Scientist: A phenylalanine sits between acidic residues on the strands of our target, the glycine cleavage system H protein from unclassified Nitrosomonadales. The binder is a nanobody, and numbering is sequential along each chain.

Target: MRTINELKFSQDHVWLAHIDSNKYHLGITDFAQDLLGDIVFVDIKLNVAIPPNSPLGIIESVKTASDIVSPANIKVIGLNPLIEKSPETINDKPYETWICEITLDSDVEIDNLLNYEHYLDLIKE

Starting nanobody: QVQLVESGGGLVQAGGSLRLSCAASGSIDANAHLGWYRQAPGKQRELVAAILTNGSIKYADSVKGRFTLSRDNAKNTVYLQMNSLKPEDTAVYYCNVLLDKLYWGQGTQVTVSS

Backbone model:
């Protein structure tokens, strides 16, 4: 079981959690799910390489849509089946509900991501 | 830079039909996520229908069975066929596409009179 202090955060409100080897889980933050409102769909680009600052997918909520911006050179290798059945679980448990499993080319690509404390500083008004 | 232009809106009696078009100024990838959204006066924008990257189509519950989303890749255009229209379908309708970023059109007005 991982803690929020083990997560890495991007300026685009994406979090990464290390699983093993070069594999990570990717999700969105509590701040992001709150801005979106009730999530109805998540559509993720599967099996393609995605460069940093490019969309890996889109989240659709009852009130808006937002792209999910990749923080690194990644490939999405799997989707969380819970998201296909119950995407609203992201609203309830954003740090437990990973959206996709990804691979990174190198861990160096995420050295500049934020820890939770610095991420909280980012989202202050 | 991609520009999206919606057309086909207008005034229609309840029970009637309209066909909306979303034409892109540039090429759209055949697998691109495409969506139609609407915003009624005083309300938040909401999803109407979307084509996902795997080709499946999702509809909002309020429009299932009445609206049909399709695409014509040769014309670089997405269509929303709206049948059995109701006054609550009155809104500005927007299309979007996910390419190198999320692009939105400027909208077309649909007004359904009782």
């Amino acid at each position: 079981m991982r803690t929020i202090n083990e997560l890495k955060f991007s300026q685009d409100h994406v979090w990464l959690a290390h699983i093993d080897s070069n594999k990570y889980h990717l999700g969105i933050t509590d701040f992001a799910q709150d801005l979106l409102g009730d999530i109805v769909f998540v559509d993720i680009k599967l099996n393609v390489a995605i460069p940093p600052n490019s969309p890996l997918g889109i989240i659709e909520s009852v009130k808006t849509a937002s792209d999910i911006v990749s923080p690194a050179n990644i490939k999405v290798i799997g989707l969380n089946p819970l998201i296909e059945k119950s995407p609203e679980t992201i609203n309830d448990k954003p740090y437990e509900t990973w959206i996709c499993e990804i691979t990174l080319d190198s861990d160096v690509e995420i050295d500049n991501l934020l820890n939770y404390e610095h991420y909280l500083d980012l989202i202050k008004e | 830079q991609v520009q999206l232009v919606e057309s086909g809106g207008g005034l229609v009696q309840a029970g009637g039909s309209l066909r909306l078009s979303c034409a892109a100024s540039g090429s759209i990838d055949a697998n691109a996520h495409l969506g139609w959204y609407r915003q009624a006066p005083g309300k938040q924008r909401e999803l109407v229908a979307a084509i996902l990257t795997n080709g499946s189509i999702k509809y909002a519950d309020s429009v299932k069975g009445r609206f049909t989303l399709s695409r014509d890749n040769a014309k670089n255009t997405v269509y929303l066929q709206m049948n059995s229209l109701k006054p609550e379908d009155t809104a500005v309708y927007y299309c979007n596409v996910l390419l190198d970023k999320l692009y939105w059109g400027q909208g077309t007005q649909v007004t359904v009179s009782s």

How do they meet?

Colleague: That phenylalanine, F41, touches the binder's L47 and K58. The target's D43 hydrogen-bonds to the binder's H33 and T53, and its E60 to the binder's Y37. In CDR3, L98 and L102 share the target's I58. All structures and binding effects here come from computation rather than measurement.

Scientist: Each candidate is compared with the best design so far, the reference. What does L52N+K101Y do?

Colleague: Predicted affinity decreases. In CDR2, N52 keeps the leucine's contact with the target's D43 and adds F41, while Y101 in CDR3 stays peripheral. The binder's H33 gains a hydrogen bond to the target's E60, but its L47 leaves F41. Neither mutation can be blamed alone.

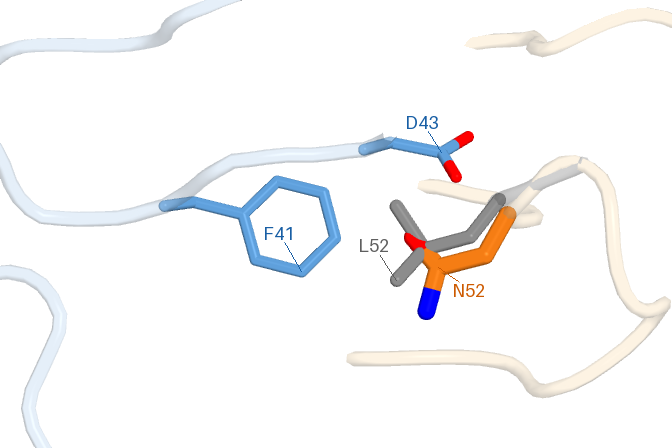
L52N beside the target's F41 and D43, with the old side chain gray, the new one orange and target residues blue. Throughout, dashed lines are the polar contacts of just the one model drawn; some don't hold up in repeat predictions, and the text doesn't count them.

Scientist: And L52N+K58W?

Colleague: The modelled interface is about as good as before. W58 in CDR2 covers the target's V40 as well as F41, and N52 again touches F41 and D43. The binder's H33 and Y37 gain hydrogen bonds while its L47 loses F41. The added contacts bring no net benefit, so the starting design remains the reference.

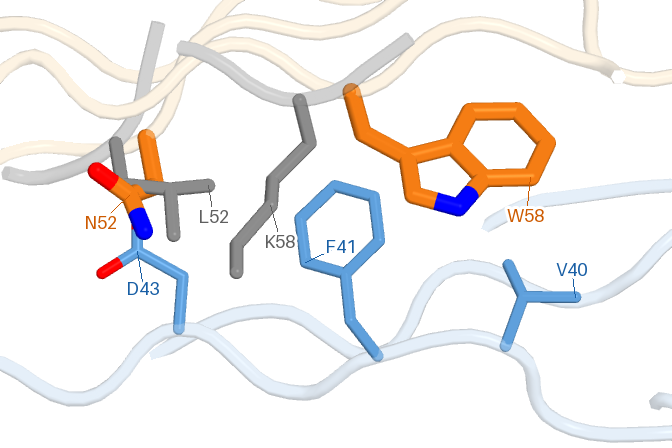
L52N+K58W with the target's V40, F41 and D43.

Scientist: What about H33V+L102E?

Colleague: Predicted affinity decreases sharply, and no reliable binding pose emerges. Valine cannot make the hydrogen bond from H33 in CDR1 to the target's D43. Glutamate puts a charge where L102 lay against the target's nonpolar I58 and A65. Either could be responsible.

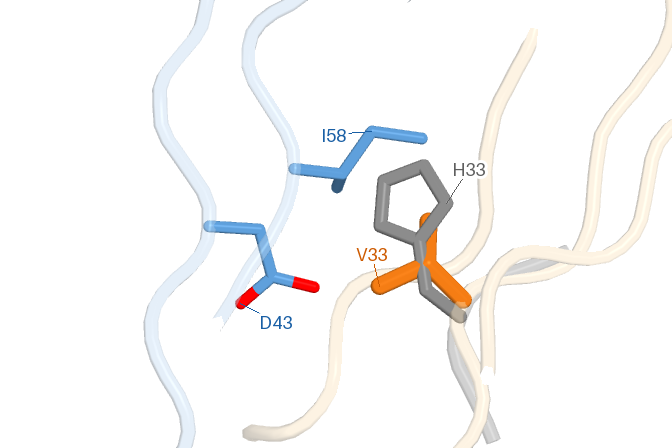
H33V overlaid on the reference pose, with the target's D43 and I58.

Scientist: How does L52G+L99F+D100R fare?

Colleague: The modelled interface improves, making this the reference. G52 mostly gives up the leucine's contact with the target's D43, and CDR3 positions 99 and 100 only graze the target before and after. The binder's H33 bonds to the target's E60 and its Y37 to the S61 backbone, while its L47 leaves F41. Those shifts also accompanied L52N+K58W, so they don't fully explain the gain.

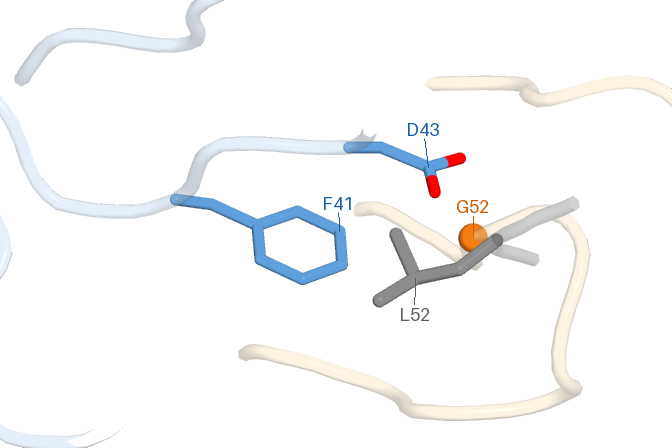
L52G near the target's F41 and D43.

Scientist: From there, G35A+L102F?

Colleague: That is computed to be strongly unfavorable, leaving the binding mode uncertain. G35 in CDR1 lies just by the target's E60, and L102 rests on its I58, A65 and S66. Both mutations add bulk, so crowding at either place is plausible.

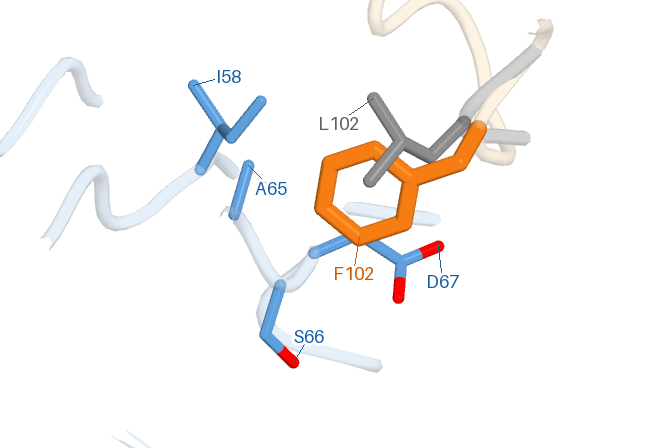
L102F placed on the reference pose, with the target's I58, A65, S66 and D67.

Scientist: What happens with G52Y+F99G+K101G?

Colleague: The modelled interface deteriorates badly, with no dependable pose. All the replaced residues only brushed the target. Tyrosine may not fit beside its F41 and D43, or the new glycines may loosen CDR3.

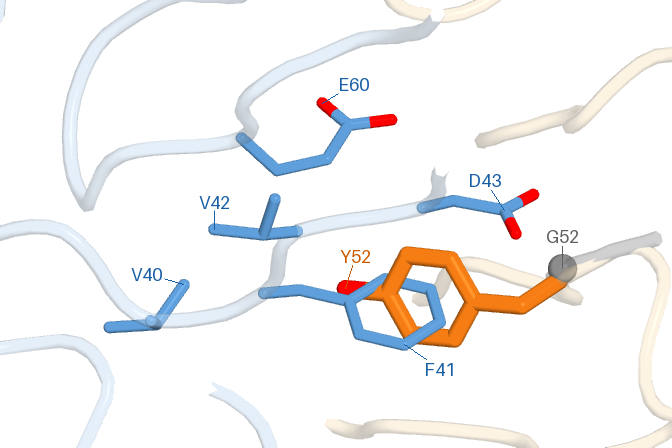
G52Y superposed on the reference pose, near the target's V40, F41, V42, D43 and E60.

Scientist: And H33R alone?

Colleague: There is a large decrease in predicted affinity, and the nanobody cannot be placed with confidence. H33 nestles among the target's F41, D43, I58 and E60, hydrogen-bonding to both acids. A positive charge looks attractive there, but long, flexible arginine probably cannot reproduce the compact ring's bridge.

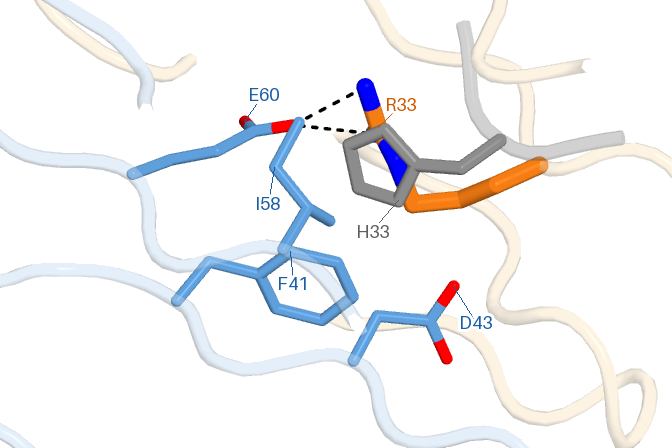
H33R with the target's F41, D43, I58 and E60.

Scientist: Then what of H33N+K101R?

Colleague: It is computed to be highly unfavorable, again without a trustworthy pose. Asparagine can donate hydrogen bonds but may not span the target's D43 and E60 as histidine does. K101R keeps the charge at a marginal position, so I suspect H33N, though it isn't isolated.

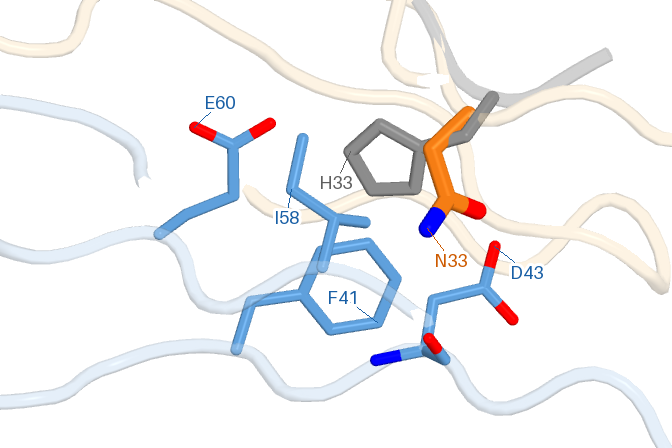
H33N laid onto the reference pose, among the target's F41, D43, I58 and E60.

Scientist: What does F99T do?

Colleague: Predicted affinity decreases greatly. F99 only skimmed the target's K45 and P55, whereas T99 makes a backbone hydrogen bond to K45, and the binder's K58 reaches V40. However, the binder's Q44, A50 and W104 lose the target's K63, E60 and A65, respectively. Perhaps the small, branched threonine reshapes CDR3 and shifts the whole nanobody.

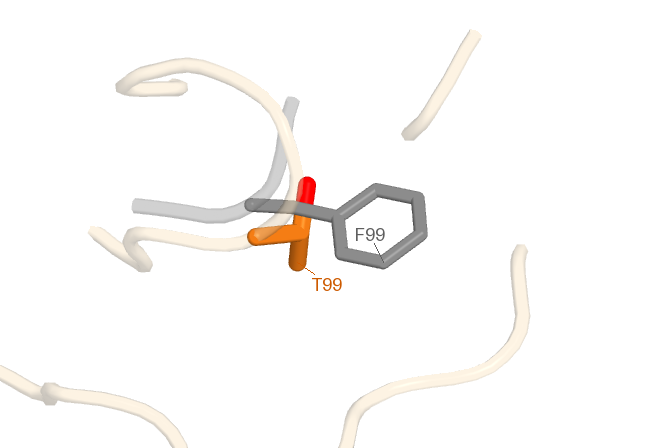
F99T, with no target residue close enough to be drawn.

Scientist: How about G52Y+S56F+R100Y?

Colleague: The modelled interface deteriorates severely, and no pose is convincing. S56 in CDR2 already touched the target's F41 and G52 lay close by, so rings at both may overfill that space. R100 was only near the target's P55. Both G52Y candidates fare poorly, but always alongside other mutations.

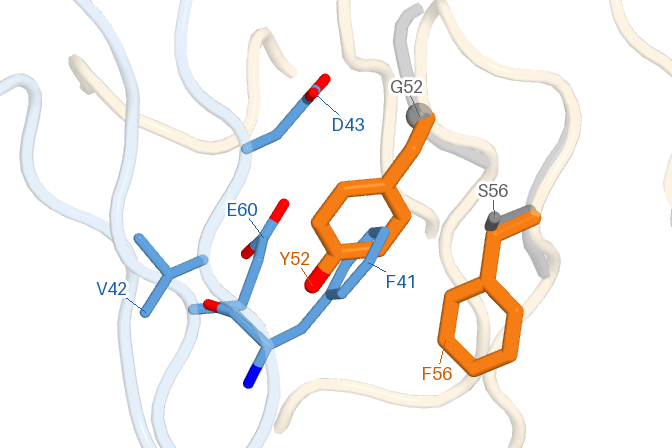
G52Y+S56F overlaid on the reference pose, with the target's F41, V42, D43 and E60.

Scientist: And F99L+L102W?

Colleague: This pair is computed to be very unfavorable, with the docking left unresolved. Leucine at 99 was compatible with the starting pose, which points toward the tryptophan. It may be too large for L102's place against the target's I58, A65 and S66.

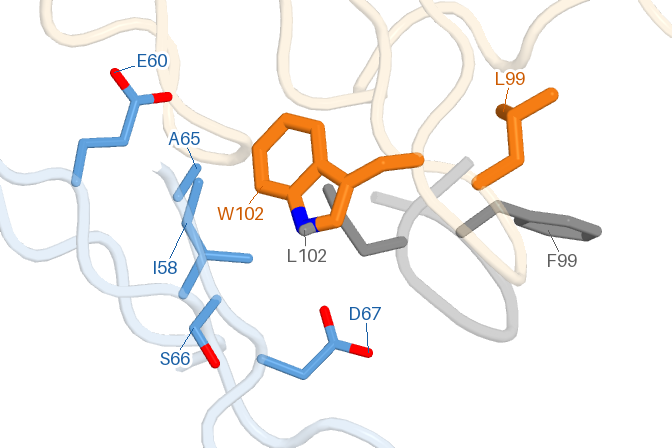
L102W+F99L with the target's I58, E60, A65, S66 and D67.

Scientist: What about N96H?

Colleague: Predicted affinity increases, and this candidate becomes the reference. At the base of CDR3, N96 scarcely reached the target's E60 and A65. H96 hydrogen-bonds to E60 and rests against A65, although the binder's Y37 loses its packing with E60. Histidine's slightly longer reach probably brings a donor within range of the carboxylate.

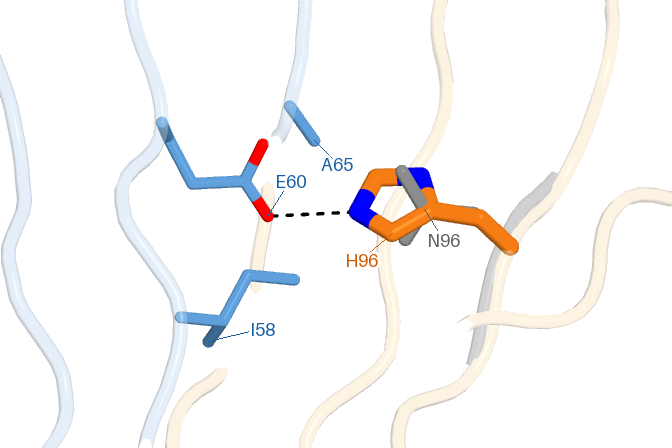
N96H beside the target's I58, E60 and A65.

Scientist: With that in place, F99Y?

Colleague: Predicted affinity is essentially unchanged, so the reference stays. There, F99 makes a backbone hydrogen bond to the target's K45, while Y99 merely grazes K45 and P55. That bond seems to matter little.

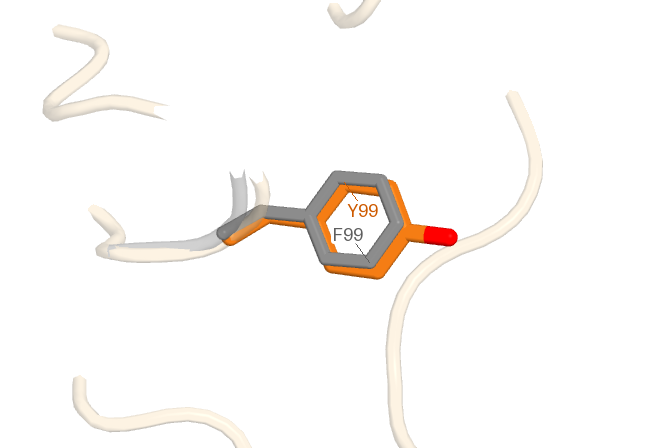
F99Y, with no target residue near enough to show.

Scientist: What comes of I51W+L98T?

Colleague: The modelled interface deteriorates greatly and has no well-defined pose. L98 covers the target's P55, G57 and I58, a nonpolar patch that shorter, polar threonine would cover poorly. I51 in CDR2 hardly meets the target's F41, but tryptophan there could disturb the nanobody's own packing.

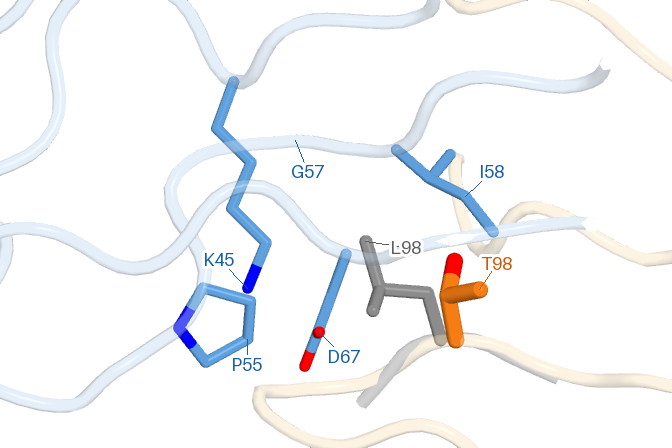
L98T placed on the reference pose, with the target's K45, P55, G57, I58 and D67.

Scientist: And R100L+L102Y?

Colleague: A steep decrease in predicted affinity follows, with no credible pose. R100 makes only glancing contact with the target's P55, while L102 here lies along its A65, S66 and D67. Every candidate with an aromatic at 102 has fared this way, suggesting limited room, though each carries a second mutation.

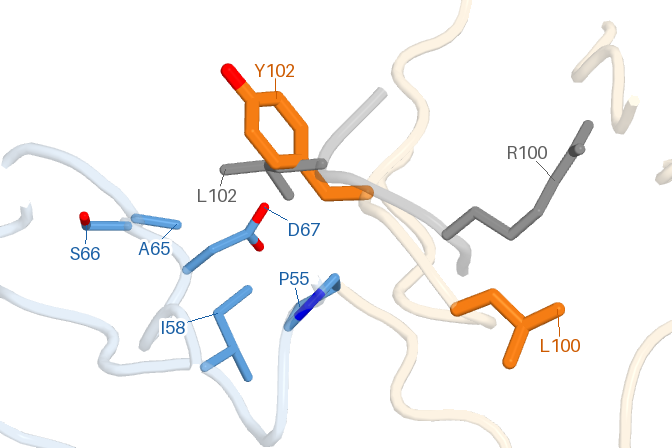
L102Y+R100L with the target's P55, I58, A65, S66 and D67.

Scientist: How does L98K do by itself?

Colleague: It is computed to be strongly unfavorable, and the pose becomes unreliable. Lysine brings a charge onto the target's P55, G57 and I58, near its positive K45. Losing leucine's nonpolar cover is a likely cause, which would fit L98T too.

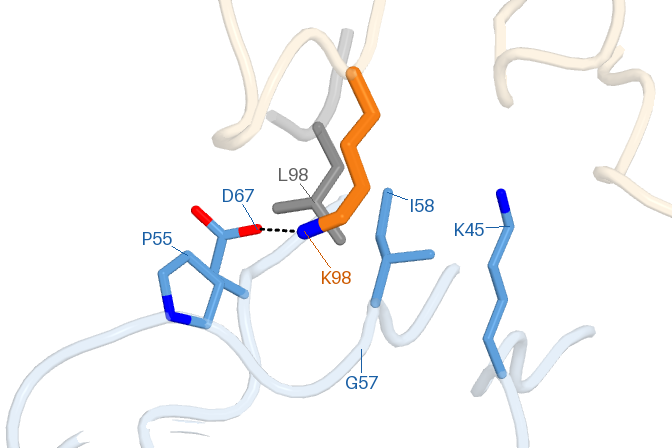
L98K with the target's K45, P55, G57, I58 and D67.

Scientist: What about F99L+R100D?

Colleague: The modelled interface improves, giving a new reference. Both positions return to their starting residues and only skirt the target around P55. The backbone bond from 99 to the target's K45 disappears, as does H96's packing on its A65, so the contacts don't explain the gain. The reversal does suggest that L52G drove the earlier improvement from L52G+L99F+D100R.

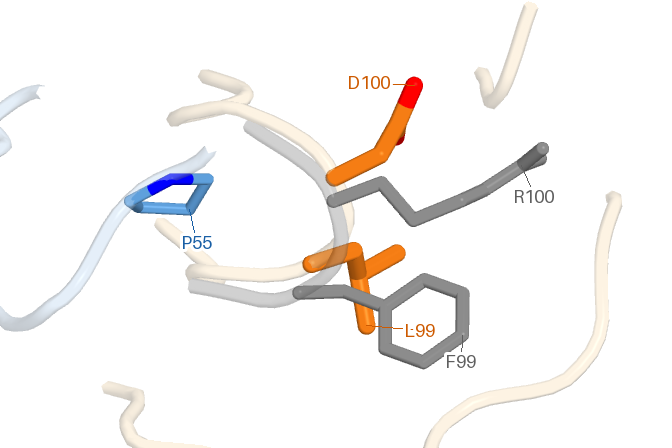
F99L+R100D near the target's P55.

Scientist: Which design is best overall?

Colleague: This one, which differs from the start only by L52G+N96H and has much higher predicted affinity.

Final nanobody: QVQLVESGGGLVQAGGSLRLSCAASGSIDANAHLGWYRQAPGKQRELVAAIGTNGSIKYADSVKGRFTLSRDNAKNTVYLQMNSLKPEDTAVYYCHVLLDKLYWGQGTQVTVSS

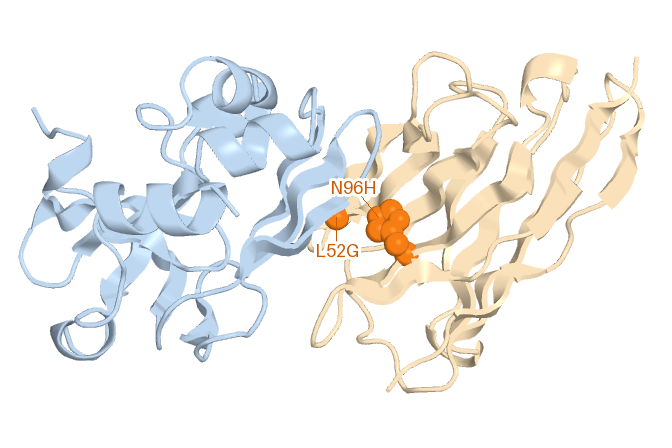
The final complex, with the target pale blue, the binder pale orange and side chains that differ from the start as orange spheres.

Scientist: So what does this target want from a binder?

Colleague: The predictions favor well-placed hydrogen-bond donors for its acids. The binder's H33 bridges the target's D43 and E60, with T53 also bonding to D43, and H96 and Y37 to E60. Framework Y37 also bonds to the backbone of the target's S61, T64 and A65, though no candidate changes it or T53.

They also favor leucine-sized, nonpolar side chains at binder positions 98 and 102, over the target's P55, G57, I58 and A65. Glycine appears to suit binder position 52, and 99 accepts leucine or an aromatic but fares poorly as threonine.

The clearest things to avoid are arginine at 33 and lysine at 98. Combined mutations also warn against other replacements of H33, polar residues at 98 or 102, and large rings at 52 or 102. In these models, fit around the target's acids and nonpolar patch matters more than extra contacts or opposite charge alone.